# Antibody substitutions against a Brachyspira DNA packaging protein

The target is a DNA packaging protein from Brachyspira: MMTNVVTLTEFKKFLNLEGIDYDDDILQLALDSAISYCNKVNETEYKRIDCPPEVKYAILGLATHYFESKTGEASQSEKVALEGVHRLLAIAREKFTL

Starting Fv, with heavy chain (HC) and light chain (LC) each numbered sequentially: VH: QVQLQESGPGLVKPSETLSLTCTVSGFLVLFANWHWVRQAPGKGLEWLGVIYLFGGTNYNTPFTSRLTISVDTSKNQFSLKLSSVTAADTAVYYCARWLAGRYGHWGQGTLVTVSS VL: EIVLTQSPDFQSVTPKEKVTITCRASQSVGNKLHWYQQKPDQSPKLLIKHASTLASGIPSRFSGSGSGTDFTLTINSLEAEDAATYYCQQLYSNSRTFGQGTKLEIK

Folding the sequences together gives this model.
Amino acid sequence: MMTNVVTLTEFKKFLNLEGIDYDDDILQLALDSAISYCNKVNETEYKRIDCPPEVKYAILGLATHYFESKTGEASQSEKVALEGVHRLLAIAREKFTL
Amino acid sequence: QVQLQESGPGLVKPSETLSLTCTVSGFLVLFANWHWVRQAPGKGLEWLGVIYLFGGTNYNTPFTSRLTISVDTSKNQFSLKLSSVTAADTAVYYCARWLAGRYGHWGQGTLVTVSS
Amino acid sequence: EIVLTQSPDFQSVTPKEKVTITCRASQSVGNKLHWYQQKPDQSPKLLIKHASTLASGIPSRFSGSGSGTDFTLTINSLEAEDAATYYCQQLYSNSRTFGQGTKLEIK
């Protein structure tokens, strides 16, 4: 098994959590769930070397939403979050032309 | 490192619209929840609202009819518009990033005075 | 709407003393309560998240406790730079209310 398309280290760097480890289990679960969702929607197992930037942002954004939902704070609806994720994933599918 | 800077007119006339912009550096505006908080002179903090990842909003109940928060991804900014202002809306306005409640980054604040 | 009531509104304190500030919520917020410090002419700074977790970079003399409706911020051995106004904030509901504030002054 090779490295995940987005690593926990990258996700934590993005969230400014470098050197803070006590949420790592929750962060990893959120990240894994987001990767699985985005791969399923686009029917692609994205790899680190060739993951489009919009897919990487979709993964990071969805993982962030999952992480905040798991903390139990008030958050936006999952429907609204997924609509944003789906817009990014659609760009990667190359099905939109102008 | 994440930095936030409020900008906008310091003086607004009653009944007009207060408009502020928060410029975000060191982080993409698409990937956080962005908040506006204000503080009237000599008073406590008052949460106004949030724009979530991908554009959902939630506004504090007294402001739901007057407040709009929006994002401009091309400029990496988010904005506040508060319509029909009165003297009660005079305050220091802060923009802020919250991420899981743990990681508040705040702007320095900008005073907006509502006066004729 | 969830109302947060802090006590006391104001306290004059001596360095090295232990200081206790309370926050009472009008209904349960679980552990979804934060504490902030605000010095004059500065933006607020997060001290404690989720009732008891110390924020990054905050000295260990600060601690938080409580759940449900009754919460406490404690400063063990007050230092001069701790003179500030302290706020609680609930994150349980979308309104995200703040308490009215507690001002600490030295001496």
């Amino acid at each position: 098994m090779m490295t995940n398309v987005v690593t926990l280290t990258e996700f934590k760097k993005f969230l400014n959590l470098e050197g803070i480890d006590y949420d790592d289990d929750i962060l990893q679960l959120a990240l894994d769930s987001a990767i699985s969702y985005c791969n399923k929607v686009n029917e692609t197992e994205y790899k680190r070397i060739d993951c489009p930037p919009e897919v990487k942002y979709a993964i990071l954004g969805l993982a962030t939403h999952y992480f905040e939902s798991k903390t139990g704070e008030a958050s936006q609806s999952e429907k609204v979050a997924l609509e944003g994720v789906h817009r990014l994933l659609a760009i990667a599918r190359e099905k939109f032309t102008l | 490192q994440v930095q936030l800077q409020e900008s906008g007119p310091g003086l607004v006339k009653p009944s007009e619209t207060l408009s502020l912009t928060c410029t975000v550096s060191g982080f993409l505006v698409l990937f956080a929840n962005w908040h506006w908080v204000r503080q009237a002179p000599g008073k406590g903090l008052e949460w106004l609202g949030v724009i979530y990842l991908f554009g959902g909003t939630n506004y504090n109940t007294p402001f739901t009819s007057r407040l709009t928060i929006s994002v401009d991804t091309s400029k990496n900014q988010f904005s506040l518009k508060l319509s029909s202002v009165t003297a009660a809306d005079t305050a220091v306005y802060y923009c802020a990033r919250w991420l899981a409640g743990r990681y508040g980054h705040w702007g320095q604040g900008t005073l907006v005075t509502v006066s004729s | 709407e969830i109302v947060l009531t802090q006590s006391p509104d104001f306290q004059s304190v001596t360095p090295k003393e232990k200081v206790t500030i309370t926050c009472r919520a009008s209904q349960s917020v679980g552990n979804k309560l934060h504490w902030y410090q605000q010095k004059p002419d500065q933006s607020p700074k997060l001290l404690i998240k989720h009732a008891s977790t110390l924020a990054s970079g905050i000295p260990s003399r600060f601690s938080g406790s409580g759940s449900g409706t009754d919460f406490t911020l404690t400063i063990n051995s007050l230092e001069a730079e701790d003179a500030a106004t302290y706020y609680c904030q609930q994150l349980y509901s979308n309104s995200r209310t703040f308490g009215q504030g507690t001002k600490l002054e030295i001496k």

All structures and binding outcomes here are predicted by computer, and none was measured in an experiment.

## HC F31I

Can isoleucine replace this CDR-H1 ring? Predicted binding is essentially unchanged, and the starting design remains the parent. HC Phe31 lies against target Phe14, Tyr57 and Gly61, whereas isoleucine reaches only Phe14. HC Phe27 also loses target Phe14, so this patch seems to tolerate looser packing.

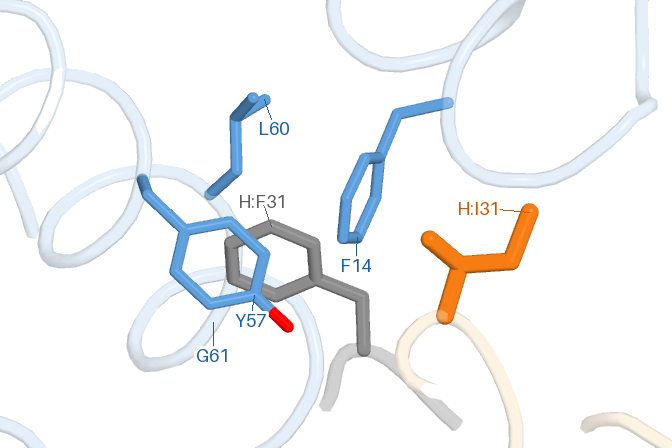
HC F31I, with the old side chain gray, the new one orange, and target Phe14, Tyr57, Leu60 and Gly61 blue. Throughout, dashed lines are the polar contacts of just the one model drawn; the text goes by what most predictions agree on, which may be fewer bonds.

## HC F54V and R97K

What happens when F54V accompanies R97K? Predicted binding is greatly reduced. In the parent, HC Phe54 nestles against target helix residues Gly61, Ala81, Gly84, Val85 and Leu88, while HC Arg97 only grazes the target. The variant cannot be placed reliably. Valine may be too short for that surface, though either substitution could be responsible.

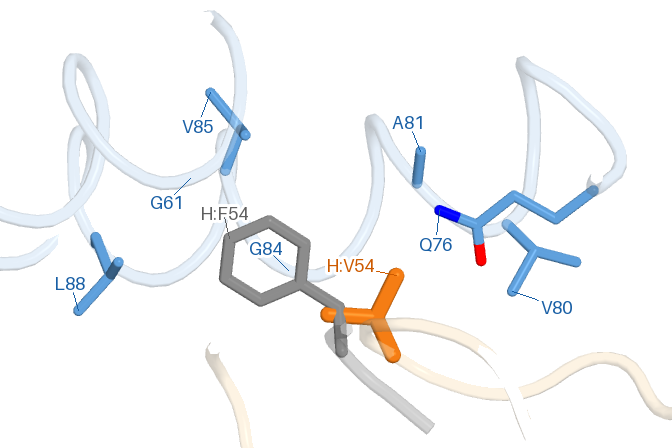
HC F54V with target Gly61, Ala81, Gly84, Val85 and Leu88.

## HC Y52T and LC T53F

How does Y52T fare alongside T53F? The variant badly underperforms in silico. HC Tyr52 had rested on target Ser75 and Gln76, and LC Thr53 had no consistent partner. No dependable binding geometry emerges, so loss of the tyrosine ring is only a plausible cause.

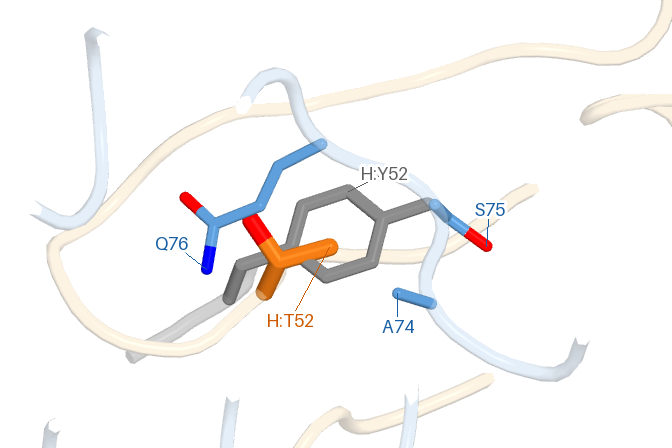
HC Y52T with target Ala74, Ser75 and Gln76.

## HC L99N

Does asparagine suit this CDR-H3 position? L99N is predicted to destabilize the complex. HC Leu99 meets target Leu15, and a polar amide is probably a poor partner for that hydrocarbon. The variant's own placement is uncertain.

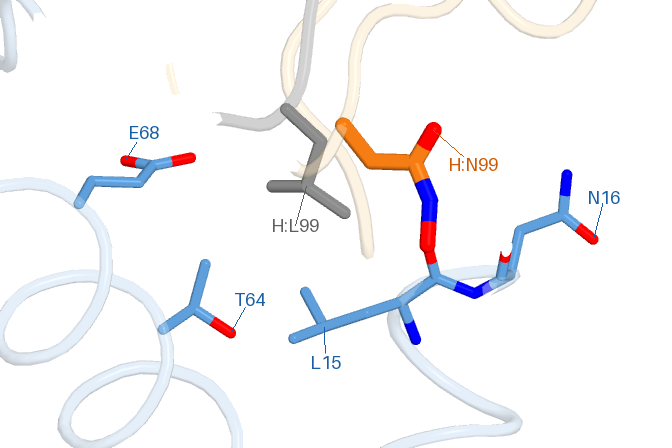
HC L99N with target Leu15, Asn16, Thr64 and Glu68.

## HC L99V

Does valine suit the same position? Predicted binding is improved, and this variant becomes the parent. HC Val99 keeps the contact with target Leu15. Nearby, HC Arg97 and Arg102 gain hydrogen bonds to the target backbone at Phe14 and Asn16, respectively, and HC Ala100 meets target Leu17. A smaller hydrophobic residue may let the loop settle closer.

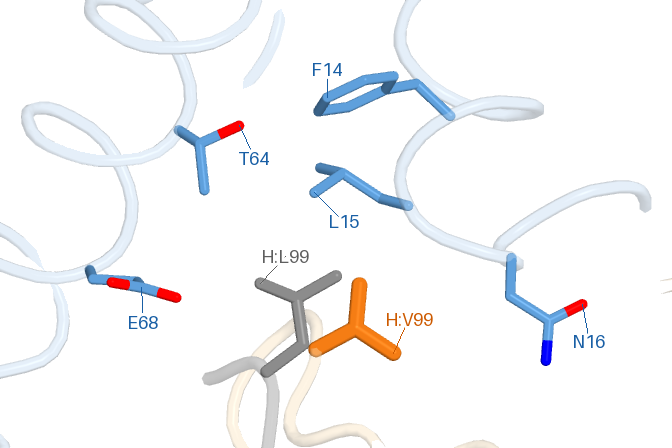
HC L99V with target Phe14, Leu15, Asn16, Thr64 and Glu68.

## HC L28P and F31M

What do L28P and F31M do in CDR-H1? Together they outperform the parent in silico and are carried forward. HC Pro28 retains leucine's contact with target Tyr57. HC Met31 keeps target Phe14 and Tyr57 but gives up Leu88. Elsewhere, LC Asn94 gains target Ala74 and LC Ser56 loses target Ile20. Proline might stiffen the loop, but the contacts offer no clear explanation.

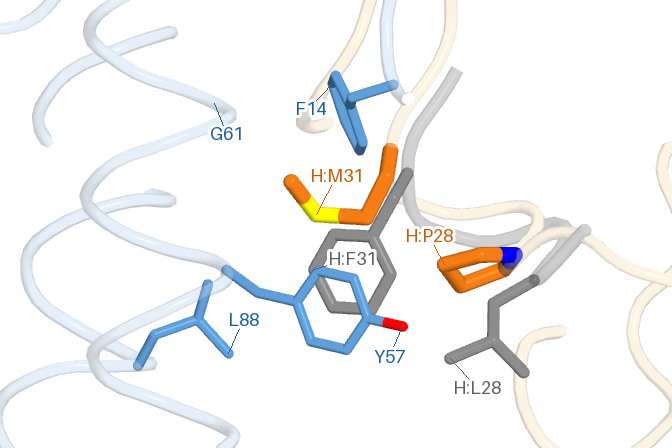
HC L28P and F31M with target Phe14, Tyr57, Gly61 and Leu88.

## HC Y52W and F54P

How does CDR-H2 respond to Y52W and F54P? Predicted binding is sharply reduced. HC Trp52 keeps target Gln76 but loses Ser75, and HC Pro54 touches only target Val80 in place of phenylalanine's broad patch. The antibody shifts, moving HC Met31 onto part of the vacated surface and breaking the hydrogen bond from HC Asn33 to target Glu68. The missing phenyl ring may have been an anchor.

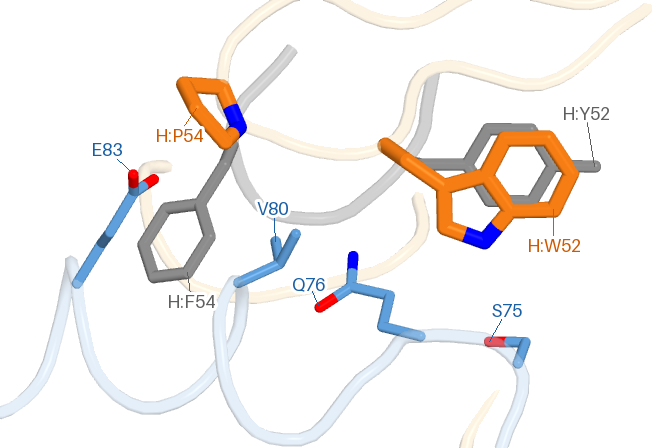
HC Y52W and F54P, with the old binder overlaid on the new pose, beside target Ser75, Gln76, Val80 and Glu83.

## HC L53S and R97Y

What follows from L53S with R97Y? The pair is predicted to destabilize the complex severely. In the parent, HC Leu53 touches target Gly61 and bonds through its backbone to target Gln76, while HC Arg97 bonds to the backbone of target Phe14. The variant has no trustworthy pose, and the two effects cannot be separated.

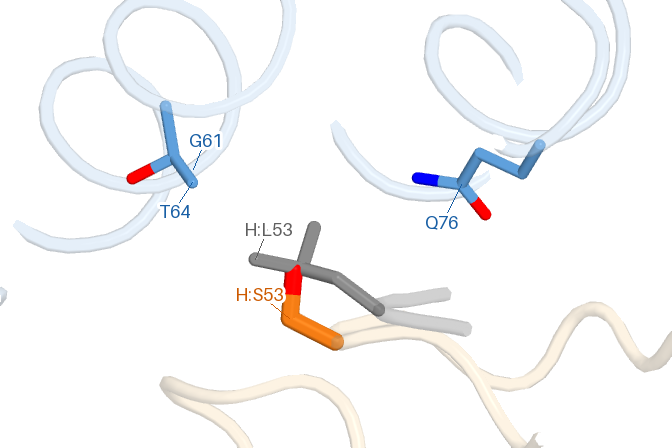
HC L53S with target Gly61, Thr64 and Gln76.

## HC G104S and LC R96K

How does G104S fare with R96K? Predicted binding is improved, and both join the parent. HC Ser104 rests against target Asn16, which glycine scarcely reached, and LC Lys96 preserves arginine's hydrogen bond to the backbone of target Ala74. LC Asn94 gains target Ser75, while HC Gly56 loses its bond to target Gln76. The added packing may help, though neither substitution is tested alone.

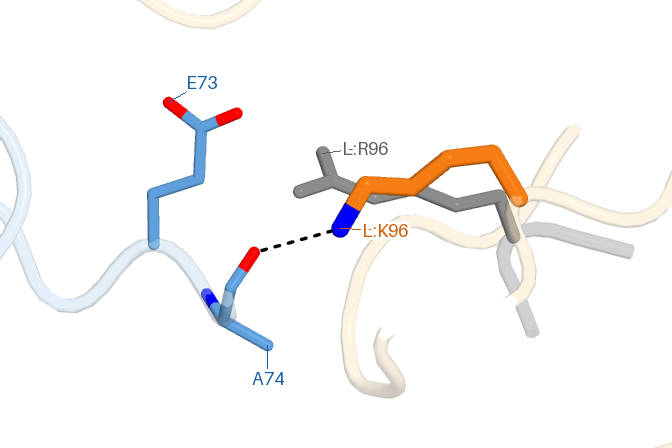
LC R96K with target Glu73 and Ala74.

## HC F27Y and LC N94R

What is the effect of F27Y plus N94R? The variant underperforms in silico. HC Tyr27 still touches target Phe14 and adds a hydrogen bond to its backbone. LC Arg94 keeps asparagine's contacts with target Ala74 and Ser75. HC His105 loses target Asn16, but the contacts otherwise leave the decline unexplained.

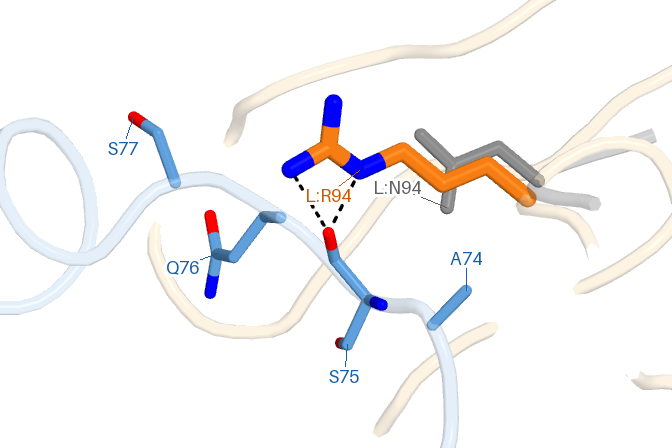
LC N94R with target Ala74, Ser75, Gln76 and Ser77.

## HC W98Y and LC S93W

What comes of W98Y with S93W? Predicted binding is about the same, so the parent stays. HC Tyr98, like tryptophan, lies against target Glu73 and hydrogen-bonds to it. LC Trp93, despite its bulk, only brushes target Ala74, as serine did. Other contacts gained and lost along this target loop may cancel out.

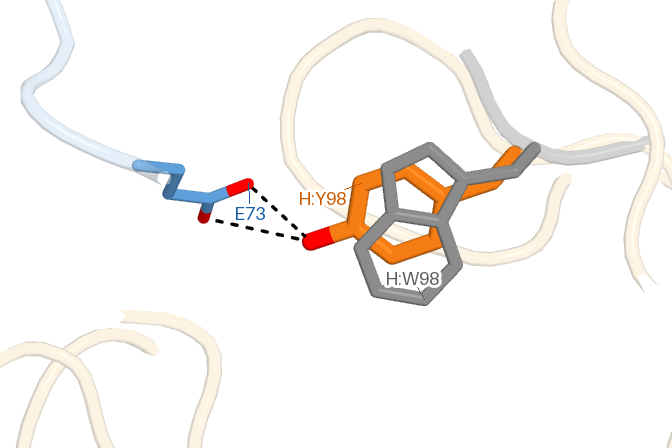
HC W98Y with target Glu73.

## HC R102S

Can serine replace this CDR-H3 arginine? R102S reduces predicted binding. HC Arg102 hydrogen-bonds to the backbone of target Leu15 and Asn16, whereas serine makes no lasting contact, presumably for lack of reach. HC His105 also loses target Asn16, and LC Asn94 no longer packs against target Ser75.

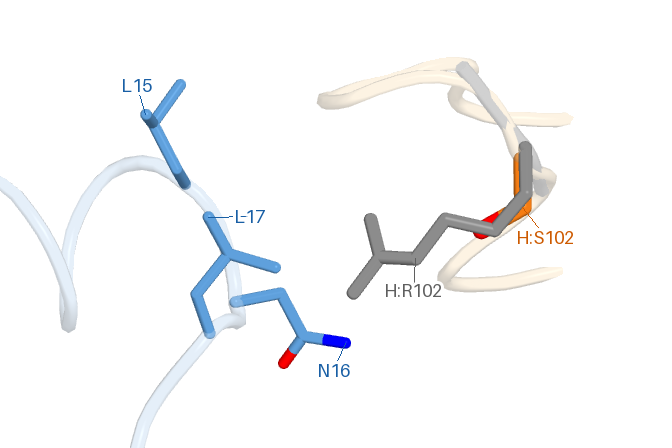
HC R102S with target Leu15, Asn16 and Leu17.

## LC K32E and L91I

How do K32E and L91I fare together? They underperform by a wide margin in silico. LC Glu32 loses lysine's hydrogen bond to the backbone of target Thr71, and LC Ile91 loses leucine's marginal touch on target Ala74. The bond from LC Lys96 to that alanine also disappears. A carboxylate near target Glu73 may be repelled, although L91I could contribute too.

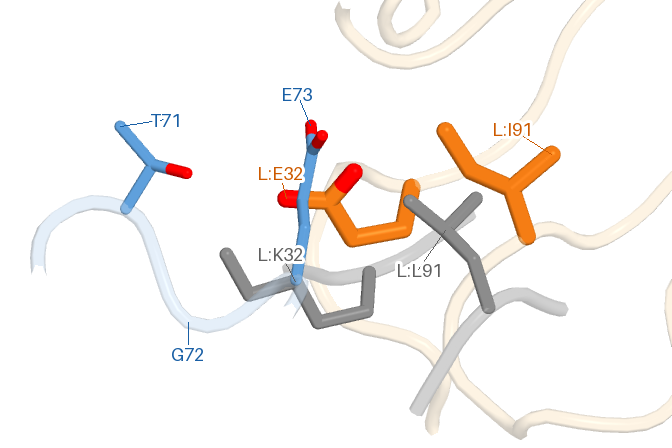
LC K32E and L91I with target Thr71, Gly72 and Glu73.

## LC N94K

Does lysine suit this CDR-L3 position? N94K is predicted to stabilize the complex and is kept. LC Lys94 still lies against target Ala74 and Ser75, without asparagine's hydrogen bond to the Ser75 backbone. LC Lys96 gains a salt bridge to target Glu73. That bridge may outweigh the losses, which include HC Gly101's bond to the same glutamate and HC His105's contact with target Asn16.

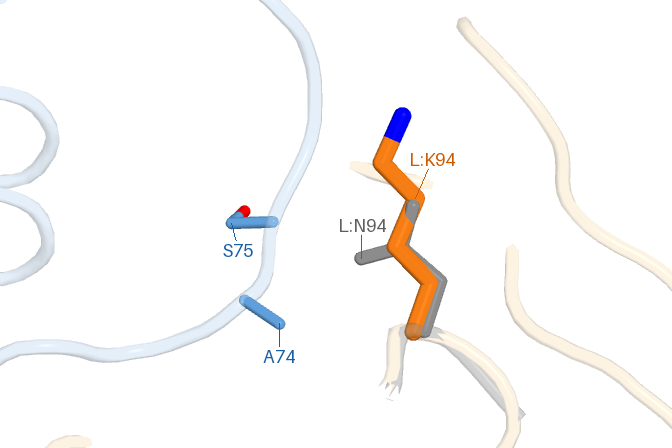
LC N94K with target Ala74 and Ser75.

## HC R97I

Can isoleucine replace arginine at the base of CDR-H3? Predicted binding is drastically reduced. The isoleucine side chain cannot supply HC Arg97's hydrogen bond to the backbone of target Phe14, and no reliable arrangement is found. This lone substitution suggests that the arginine matters, through that bond or by shaping the loop.

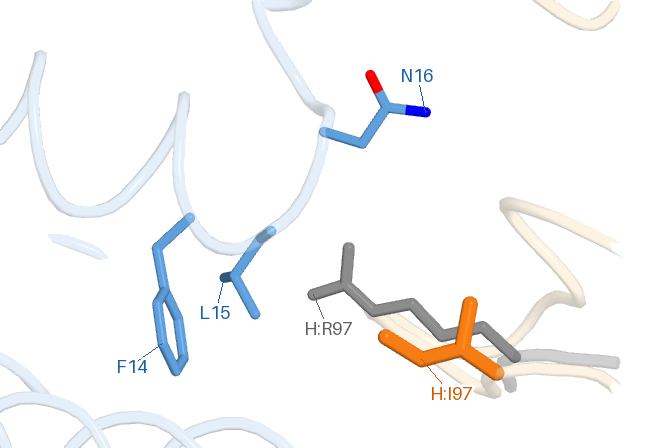
HC R97I with target Phe14, Leu15 and Asn16.

## HC Y52F and R97L

What happens with Y52F and R97L? The variant strongly underperforms in silico. HC Phe52 loses target Ser75 and Gln76, and HC Leu97 loses target Phe14. The antibody moves, making some new contacts but separating HC Asn33 from target Glu68. Given the R97I result, removing the arginine may be enough, so the value of tyrosine's hydroxyl stays unknown.

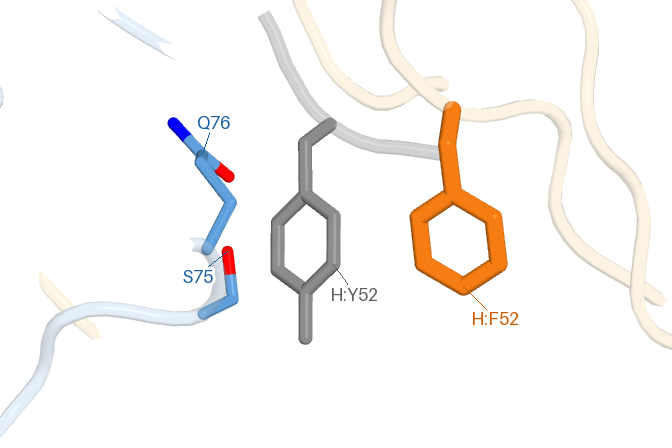
HC Y52F with target Ser75 and Gln76.

## HC L28P, F31M, L99V and G104S with LC N94K and R96K

The best design carries these substitutions and far outperforms the starting Fv in silico: VH: QVQLQESGPGLVKPSETLSLTCTVSGFPVLMANWHWVRQAPGKGLEWLGVIYLFGGTNYNTPFTSRLTISVDTSKNQFSLKLSSVTAADTAVYYCARWVAGRYSHWGQGTLVTVSS VL: EIVLTQSPDFQSVTPKEKVTITCRASQSVGNKLHWYQQKPDQSPKLLIKHASTLASGIPSRFSGSGSGTDFTLTINSLEAEDAATYYCQQLYSKSKTFGQGTKLEIK

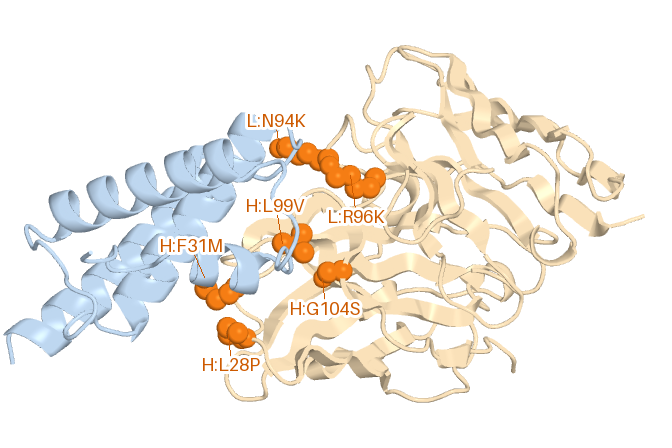
The final complex, with the target pale blue, the binder pale orange and the substituted side chains as orange spheres.

The predictions favor hydrophobic side chains against the target's helices. HC Phe54 covers the surface around target Gly61 and Gly84, and HC Phe27, Pro28 and Met31 share target Phe14 and Tyr57. Against target Leu15, compact HC Val99 is preferred to leucine or asparagine.

They also favor long hydrogen-bond donors facing the target backbone: HC Arg97 at target Phe14, HC Arg102 at target Asn16 and LC Lys32 at target Thr71. The target loop from Glu73 to Gln76 is modelled as suiting LC Lys94 and Lys96, HC Tyr52, and an aromatic donor at HC position 98.

The computed results argue most consistently against replacing HC Arg97, and also against asparagine at HC 99 or serine at HC 102. Shrinking HC residues 52 to 54 or making LC 32 acidic looks unfavorable too, though that evidence comes only from paired substitutions.